# A nanobody against an MmcQ/YjbR family protein

The target was an MmcQ/YjbR family DNA-binding protein from Hyphomicrobiales, possibly a single domain of it.

Target sequence: MMAEAFRDIALSFAGTSEQPHFERTAFRVRRIYATVPPDGLSANLCLDPDGQDHFVSLRPDLFSKVPNKWGDRGWTRLALPSADPDVVMSALLHAWRLAAA

Starting nanobody: QVQLQESGGGLVQAGGSLRLSCAGSGRIFSFDQVAWFRQAPGKEREFVSSIRWSDGDTVYRDSVKGRFTIARDNAANAVYLQMNSLKPEDTAVYYCAAIDYRAVALYWGQGTQVTVSS

Structure prediction before any mutation:
């Protein structure tokens, strides 16, 4: 998946806006729930620990825990180039739902 | 069990128009969002457009903006994709997806073939 397609999907969810966040592009509703670096090859998603375990177990080829204390709290890396749209949409929906609560 | 059914696909000449519809079982009006995706042979499935049921807000991929219009029909409990000025590059299987925000769930249709001849 291209980063442009990821952006289109994120912006389709209710209340989502796009903004810069340091060197990354961020997507937020009540808080930031997804970021994309300038190279567009990955995304970080704000999941909870249960959601992180779910997606990492489901697709360990695509999802990995961010290797720091934010990853311990649920931030999860998604590899974009090989990601299929239904997996991306499902993961973004989970991150958005948590952030919109 | 939720089932979605697309219809309205077919063969059309370049520059022509088609109208796709997405209708579900008697629970489609419980969804928050409906989206259209498409998949051309040998390519990845890509986002085309979406509409939120509650407020009618829409999103389009750039390559279809101004040519495609997504709309809901509350009386028919259906979502439509009006495709104008069709190009051979629009040839794909078109899928609808219904999104339930509360259940955090996606439901996919079976797809409908759109073929645009030069």
């Amino acid at each position: 998946m291209m980063a442009e397609a990821f952006r289109d999907i994120a912006l389709s969810f209710a209340g989502t806006s796009e903004q810069p966040h340091f060197e990354r592009t961020a997507f937020r509703v009540r808080r930031i729930y997804a970021t994309v670096p300038p190279d567009g090859l990955s995304a970080n998603l704000c999941l909870d620990p249960d959601g992180q375990d779910h997606f990492v177990s489901l697709r360990p080829d695509l999802f990995s825990k961010v290797p720091n204390k934010w990853g311990d709290r649920g931030w999860t890396r998604l590899a974009l180039p090989s990601a299929d749209p239904d997996v991306v949409m499902s993961a973004l929906l989970h991150a958005w739902r948590l952030a919109a609560a | 069990q939720v089932q979605l059914q697309e219809s309205g696909g077919g063969l059309v000449q370049a520059g022509g128009s088609l109208r796709l519809s997405c209708a579900g079982s008697g629970r489609i009006f419980s969804f928050d969002q409906v989206a259209w995706f498409r998949q051309a042979p040998g390519k990845e499935r890509e986002f085309v457009s979406s509409i939120r049921w509650s407020d009618g807000d829409t999103v389009y991929r750039d390559s279809v903006k101004g040519r495609f219009t997504i709309a809901r029909d509350n009386a028919a409990n259906a979502v439509y994709l009006q495709m104008n000025s069709l190009k051979p590059e629009d040839t794909a299987v078109y899928y609808c997806a219904a999104i339930d925000y509360r259940a955090v769930a996606l439901y996919w249709g079976q797809g409908t073939q759109v073929t645009v001849s030069s």

The site brought together two stretches of the target. One ran from helical D8, I9, L11 and S12 into a loop spanning F13 to T16. The other was a helical face bearing P85, D86, M89, S90, L93, H94, W96 and R97.

All structures were computed, and every verdict on binding is a prediction from a modeled interface rather than a measurement. Nanobody residues are numbered sequentially, not by an antibody convention.

## Round 1: Y101R

Y101R, in the nanobody's CDR3, was expected to hurt binding. The tyrosine had rested against the target's F13, A14, L93 and W96, whereas the arginine variant could not be placed reliably. A flexible, charged side chain was probably a poor substitute for a ring on this nonpolar patch.

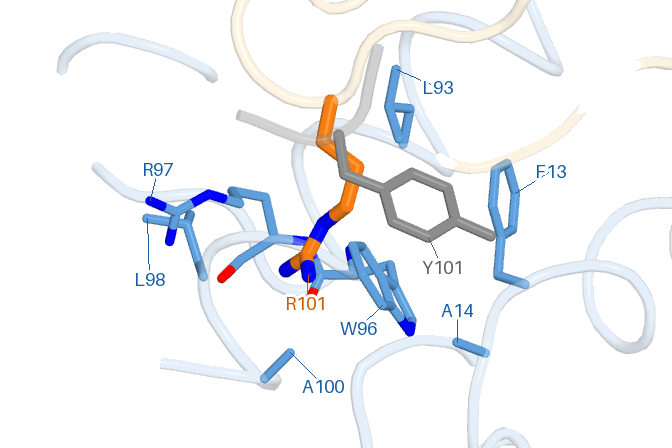
Y101R is overlaid on the earlier pose near target F13, A14, L93 and W96, with the old side chain gray, the new one orange and target residues blue. These views use one predicted model apiece and draw its polar contacts as dashes; the text counts only contacts that most of the models share.

## Round 2: R52G

R52G, in CDR2, was expected to hurt greatly. The arginine had hydrogen-bonded to the backbone of target S12 and touched A14, and without it no dependable pose emerged. Glycine has no side chain to reach that backbone, and may also have loosened CDR2.

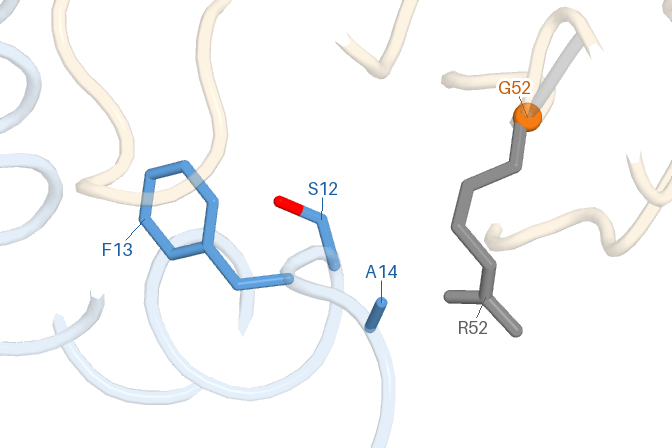
R52G is overlaid on the earlier pose beside target S12, F13 and A14.

## Round 3: I99T

A large loss of binding was expected from I99T in CDR3. Isoleucine had lain against the target's M89 and L93, while threonine left the pose uncertain. Both branch at the beta carbon, but threonine's hydroxyl would plausibly be costly to bury against such hydrophobic partners.

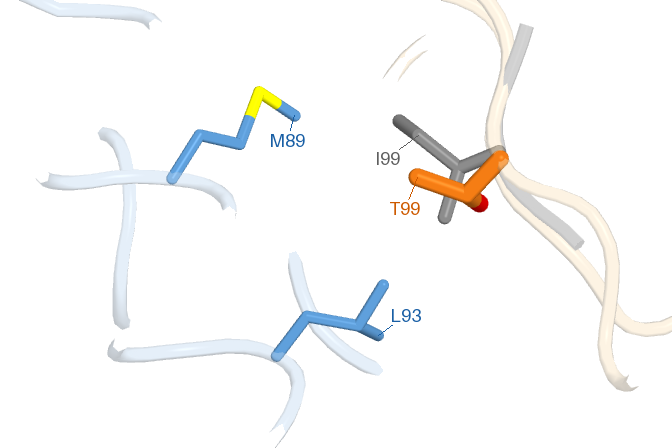
I99T is overlaid on the earlier pose beside target M89 and L93.

## Round 4: L106V

The CDR3 replacement L106V was expected to help, and it entered the running best. Leucine had touched target M89 and S90, whereas valine met only M89. The nanobody's framework residue F47 also lost contact with target S12. These losses did not explain the gain, though a shorter hydrophobic side chain may have let the helix sit more comfortably.

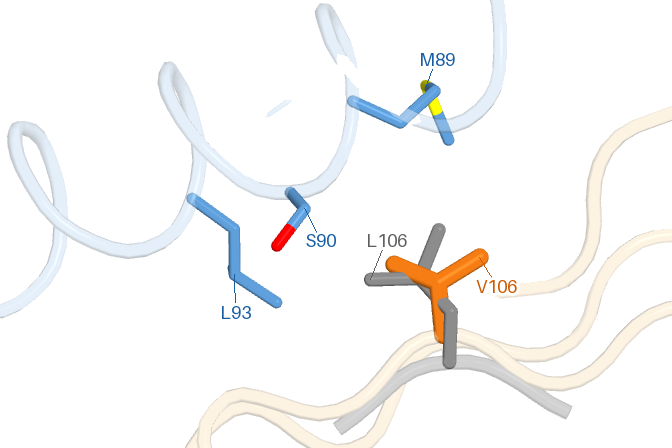
L106V is shown with target M89, S90 and L93.

## Round 5: D100E/Y101W

Together, D100E/Y101W in CDR3 were expected to hurt badly. The nanobody's D100 had only grazed target L93, but Y101 had touched A14, L93 and W96 and hydrogen-bonded to the A14 backbone. The variant had no reliable pose. Tryptophan may have been too bulky, although its effect could not be separated from that of the longer acid.

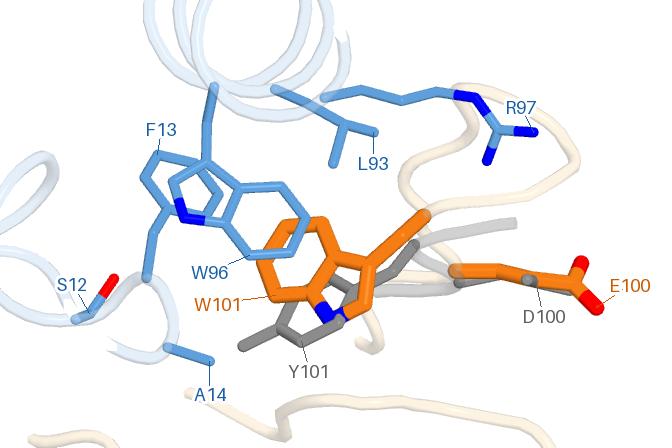
D100E/Y101W is shown with target residues including A14, L93 and W96.

## Round 6: F29S/I99V

F29S/I99V was expected to help, and both replacements were carried forward. Position 29, in CDR1, had no lasting contact with the target before or after. At position 99, valine kept the contact with target L93 and gave up M89. Valine is about threonine's size but nonpolar, which probably suited this surface, yet neither replacement could be credited alone.

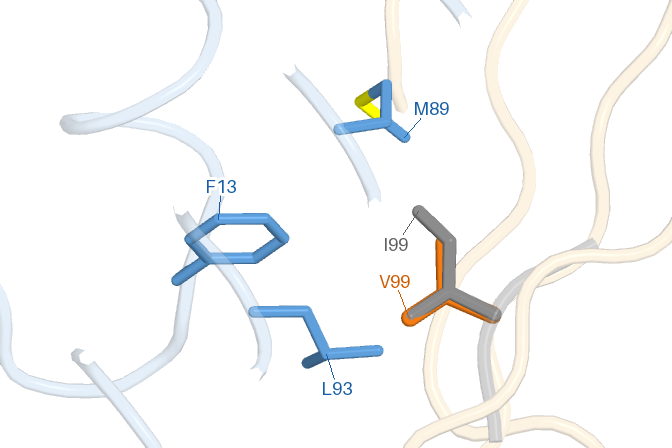
I99V is shown with target F13, M89 and L93.

## Round 7: Y101F/V106I

The CDR3 pair Y101F/V106I was expected to hurt severely. The tyrosine had kept its earlier contacts and now also bonded to target R97 through its own backbone, while the valine touched M89. No trustworthy pose remained after the change. Removing the ring's hydroxyl or enlarging position 106 could each have contributed.

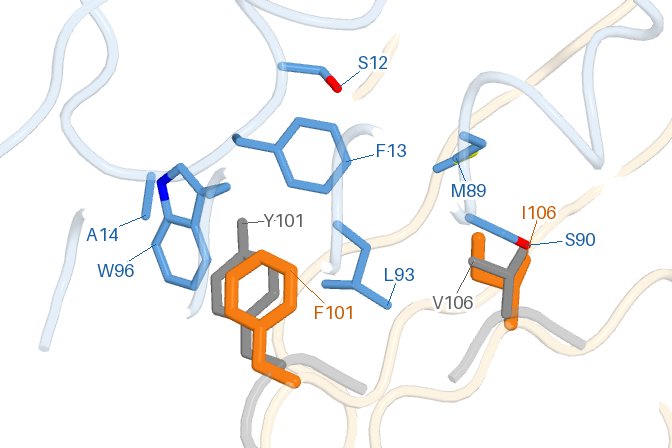
Y101F/V106I is shown with target residues including A14, M89, L93 and W96.

## Round 8: Q33F

Q33F, in CDR1, was expected to help and joined the running best. Glutamine had touched target S12 and F13 and hydrogen-bonded to S12. Phenylalanine kept both contacts but could not make the bond, and the nanobody's S50 now bonded to S12 instead. Framework W108 gained a hydrogen bond to target D86, and CDR2's V59 moved from target S12 to L11. The ring probably offered a better nonpolar surface to F13 while the target's serine still had a polar partner.

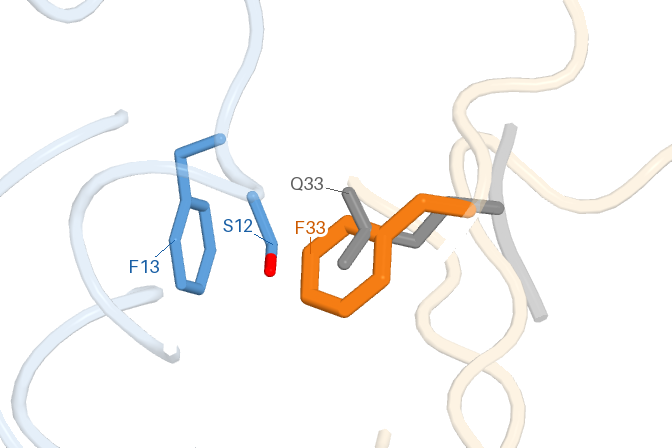
Q33F is shown with target S12 and F13.

## Round 9: F33R

F33R was expected to hurt substantially. The ring's contacts with target S12 and F13 gave way to an unresolved pose. Since neutral glutamine had been accommodated here, arginine's charge or length seemed a likelier problem than polarity alone.

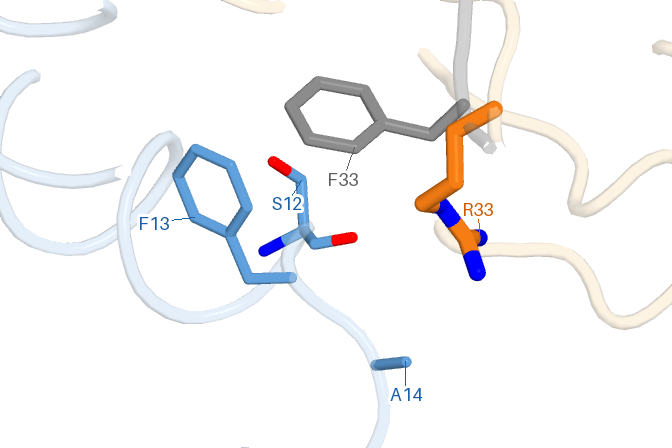
F33R is shown with target S12, F13 and A14.

## Round 10: F33R/V104T

For F33R/V104T, a large penalty was expected. Besides removing the ring beside target S12 and F13, it put a hydroxyl into a CDR3 side chain that had nestled against L93, H94 and R97. The pose was again uncertain. F33R had done as much by itself, so little could be learned about the threonine.

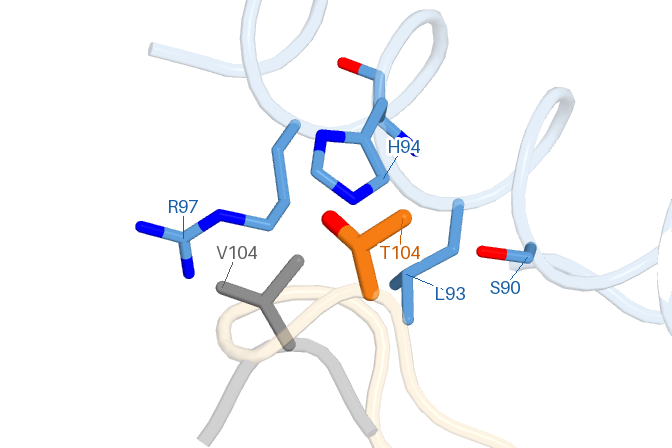
V104T is overlaid on the earlier pose beside target S90, L93, H94 and R97.

## Round 11: F33V/V59D

F33V/V59D was expected to hurt markedly. The nanobody adopted a different pose, with position 33 moving from target S12 and F13 to R97, and position 59 from D8 and L11 to A14 and W96. An aspartate near the target's D8 would have faced repulsion, and valine offered less surface than the ring. Either might have unsettled the original arrangement.

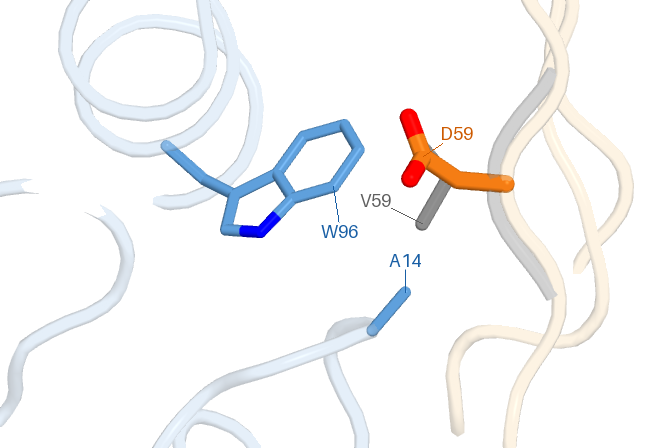
V59D is shown near target A14 and W96, with the old binder overlaid on the new pose.

## Round 12: V99I

The reversion V99I was expected to hurt sharply. Valine had touched target L93, and restoring isoleucine left no credible pose. Isoleucine had been accommodated in the starting design, so the newer surroundings, perhaps the ring at nanobody position 33, may have left less room for it.

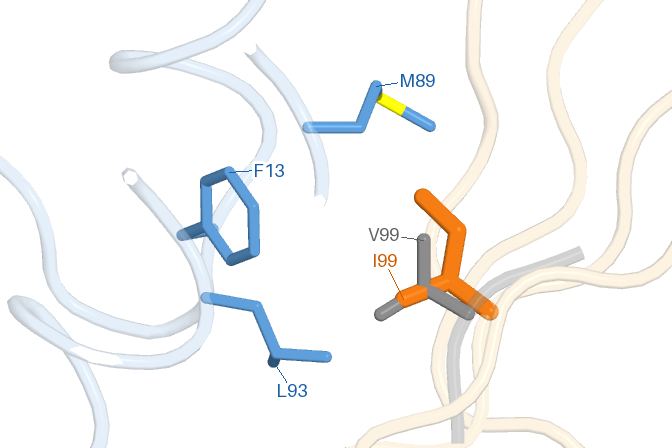
V99I is shown with target F13, M89 and L93.

## Round 13: S50Q

Binding was expected to suffer greatly from S50Q in CDR2. The serine had hydrogen-bonded to target S12, whereas the glutamine variant could not be positioned with confidence. Glutamine can form hydrogen bonds too, but was probably too long for such a close approach.

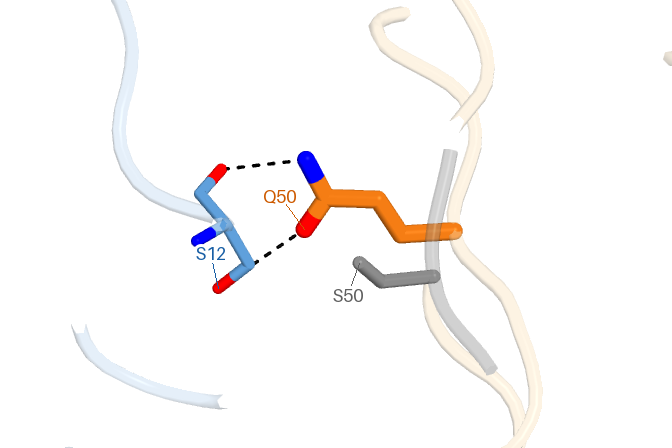
S50Q is shown with target S12.

## Round 14: V104L

V104L was expected to make little difference, and the running best kept its valine. Leucine touched the same target residues, L93, H94 and R97. This part of the helix apparently had room for another carbon but offered nothing in return.

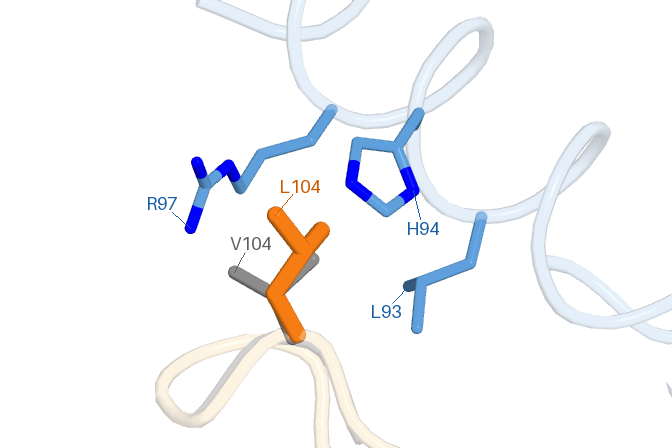
V104L is shown with target L93, H94 and R97.

## Round 15: D32N

D32N, in CDR1, was expected to help and was retained. Aspartate had made no persistent contact, but asparagine touched target F13 and hydrogen-bonded to the A14 backbone. The nanobody's R52 also gained a bond to the backbone of target T16, and V99 reached F13. An amide has nearly the shape of a carboxylate but is neutral and can donate hydrogen bonds, which probably let it settle against this uncharged loop.

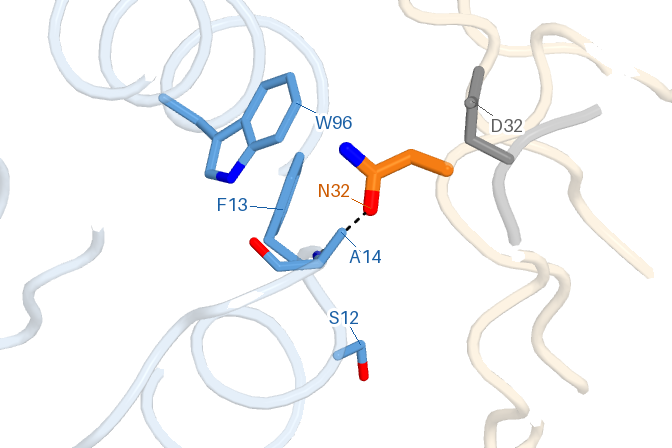
D32N is shown with target S12, F13, A14 and W96.

## Round 16: R52S

R52S was expected to hurt heavily. Arginine had hydrogen-bonded to the backbone at target L11, F13 and T16, while serine held no stable contact. The pose shifted, the nanobody's N32 lost its hold on target F13 and A14, and V99 parted from F13. As with glycine, the likely cause was the loss of a long donor able to span the loop's carbonyls.

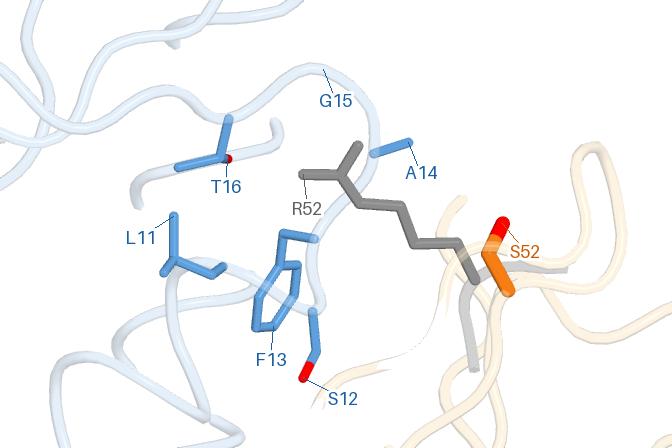
R52S is shown with target residues L11 through T16.

## Round 17: Y101G

A steep drop in binding was expected with Y101G. Tyrosine had leaned on target W96 and bonded to R97 through its backbone, but glycine maintained neither interaction. The nanobody's N32 also lost target F13 and A14, and S50 lost its bond to S12. These wider losses suggested that the ring helped to seat the whole interface.

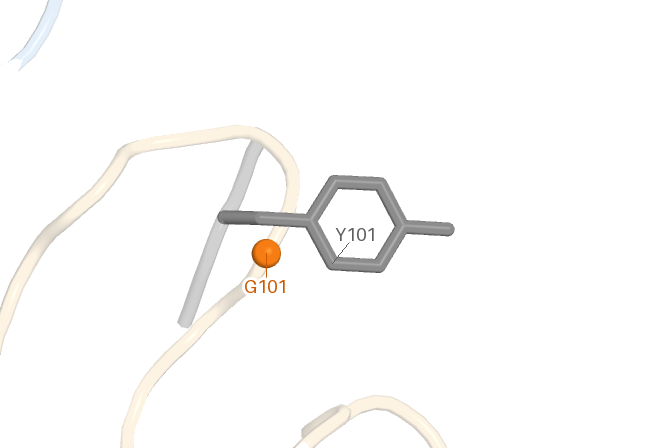
Y101G is shown with the old binder overlaid on the new pose, and no target residue lies close enough to be drawn.

## What this target wants from a binder

The best design came from round 15 and carried F29S/D32N/Q33F/I99V/L106V. It was predicted to bind far better than the starting nanobody, with a confidently modeled interface.

Final nanobody: QVQLQESGGGLVQAGGSLRLSCAGSGRISSFNFVAWFRQAPGKEREFVSSIRWSDGDTVYRDSVKGRFTIARDNAANAVYLQMNSLKPEDTAVYYCAAVDYRAVAVYWGQGTQVTVSS

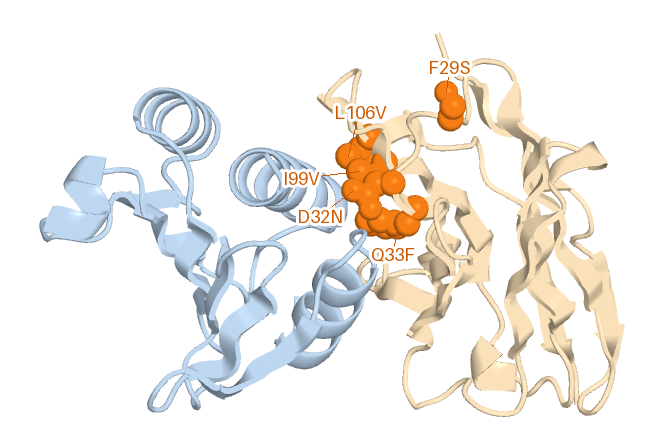
The final complex is shown with the target pale blue, the binder pale orange and the side chains that differ from the start as orange spheres.

Along the target's L11 to T16 segment, the predictions favored well-placed hydrogen bonding: a long arginine at nanobody position 52 and a neutral amide at 32 for the backbone, and a small serine at 50 for S12. Beside them, they favored phenylalanine at 33, covering target S12, F13 and M89.

On the helical face, they favored compact hydrophobic side chains, with valines at nanobody positions 99 and 106 over target M89 and L93, and valine or leucine at 104. Tyrosine at 101, against target W96, was preferred in every comparison, although the other aromatics were tried only in pairs. Around this core, the nanobody's F37, F47 and V59 covered target D8, I9, L11 and P85, and W108 bonded to D86, though none of these was varied alone.

The predictions argued against arginine at nanobody positions 33 or 101, against cutting back the side chains at 52 or 101, and against threonine at 99. They also disfavored extra bulk at 50 and, once the neighboring positions had changed, even one more carbon at 99.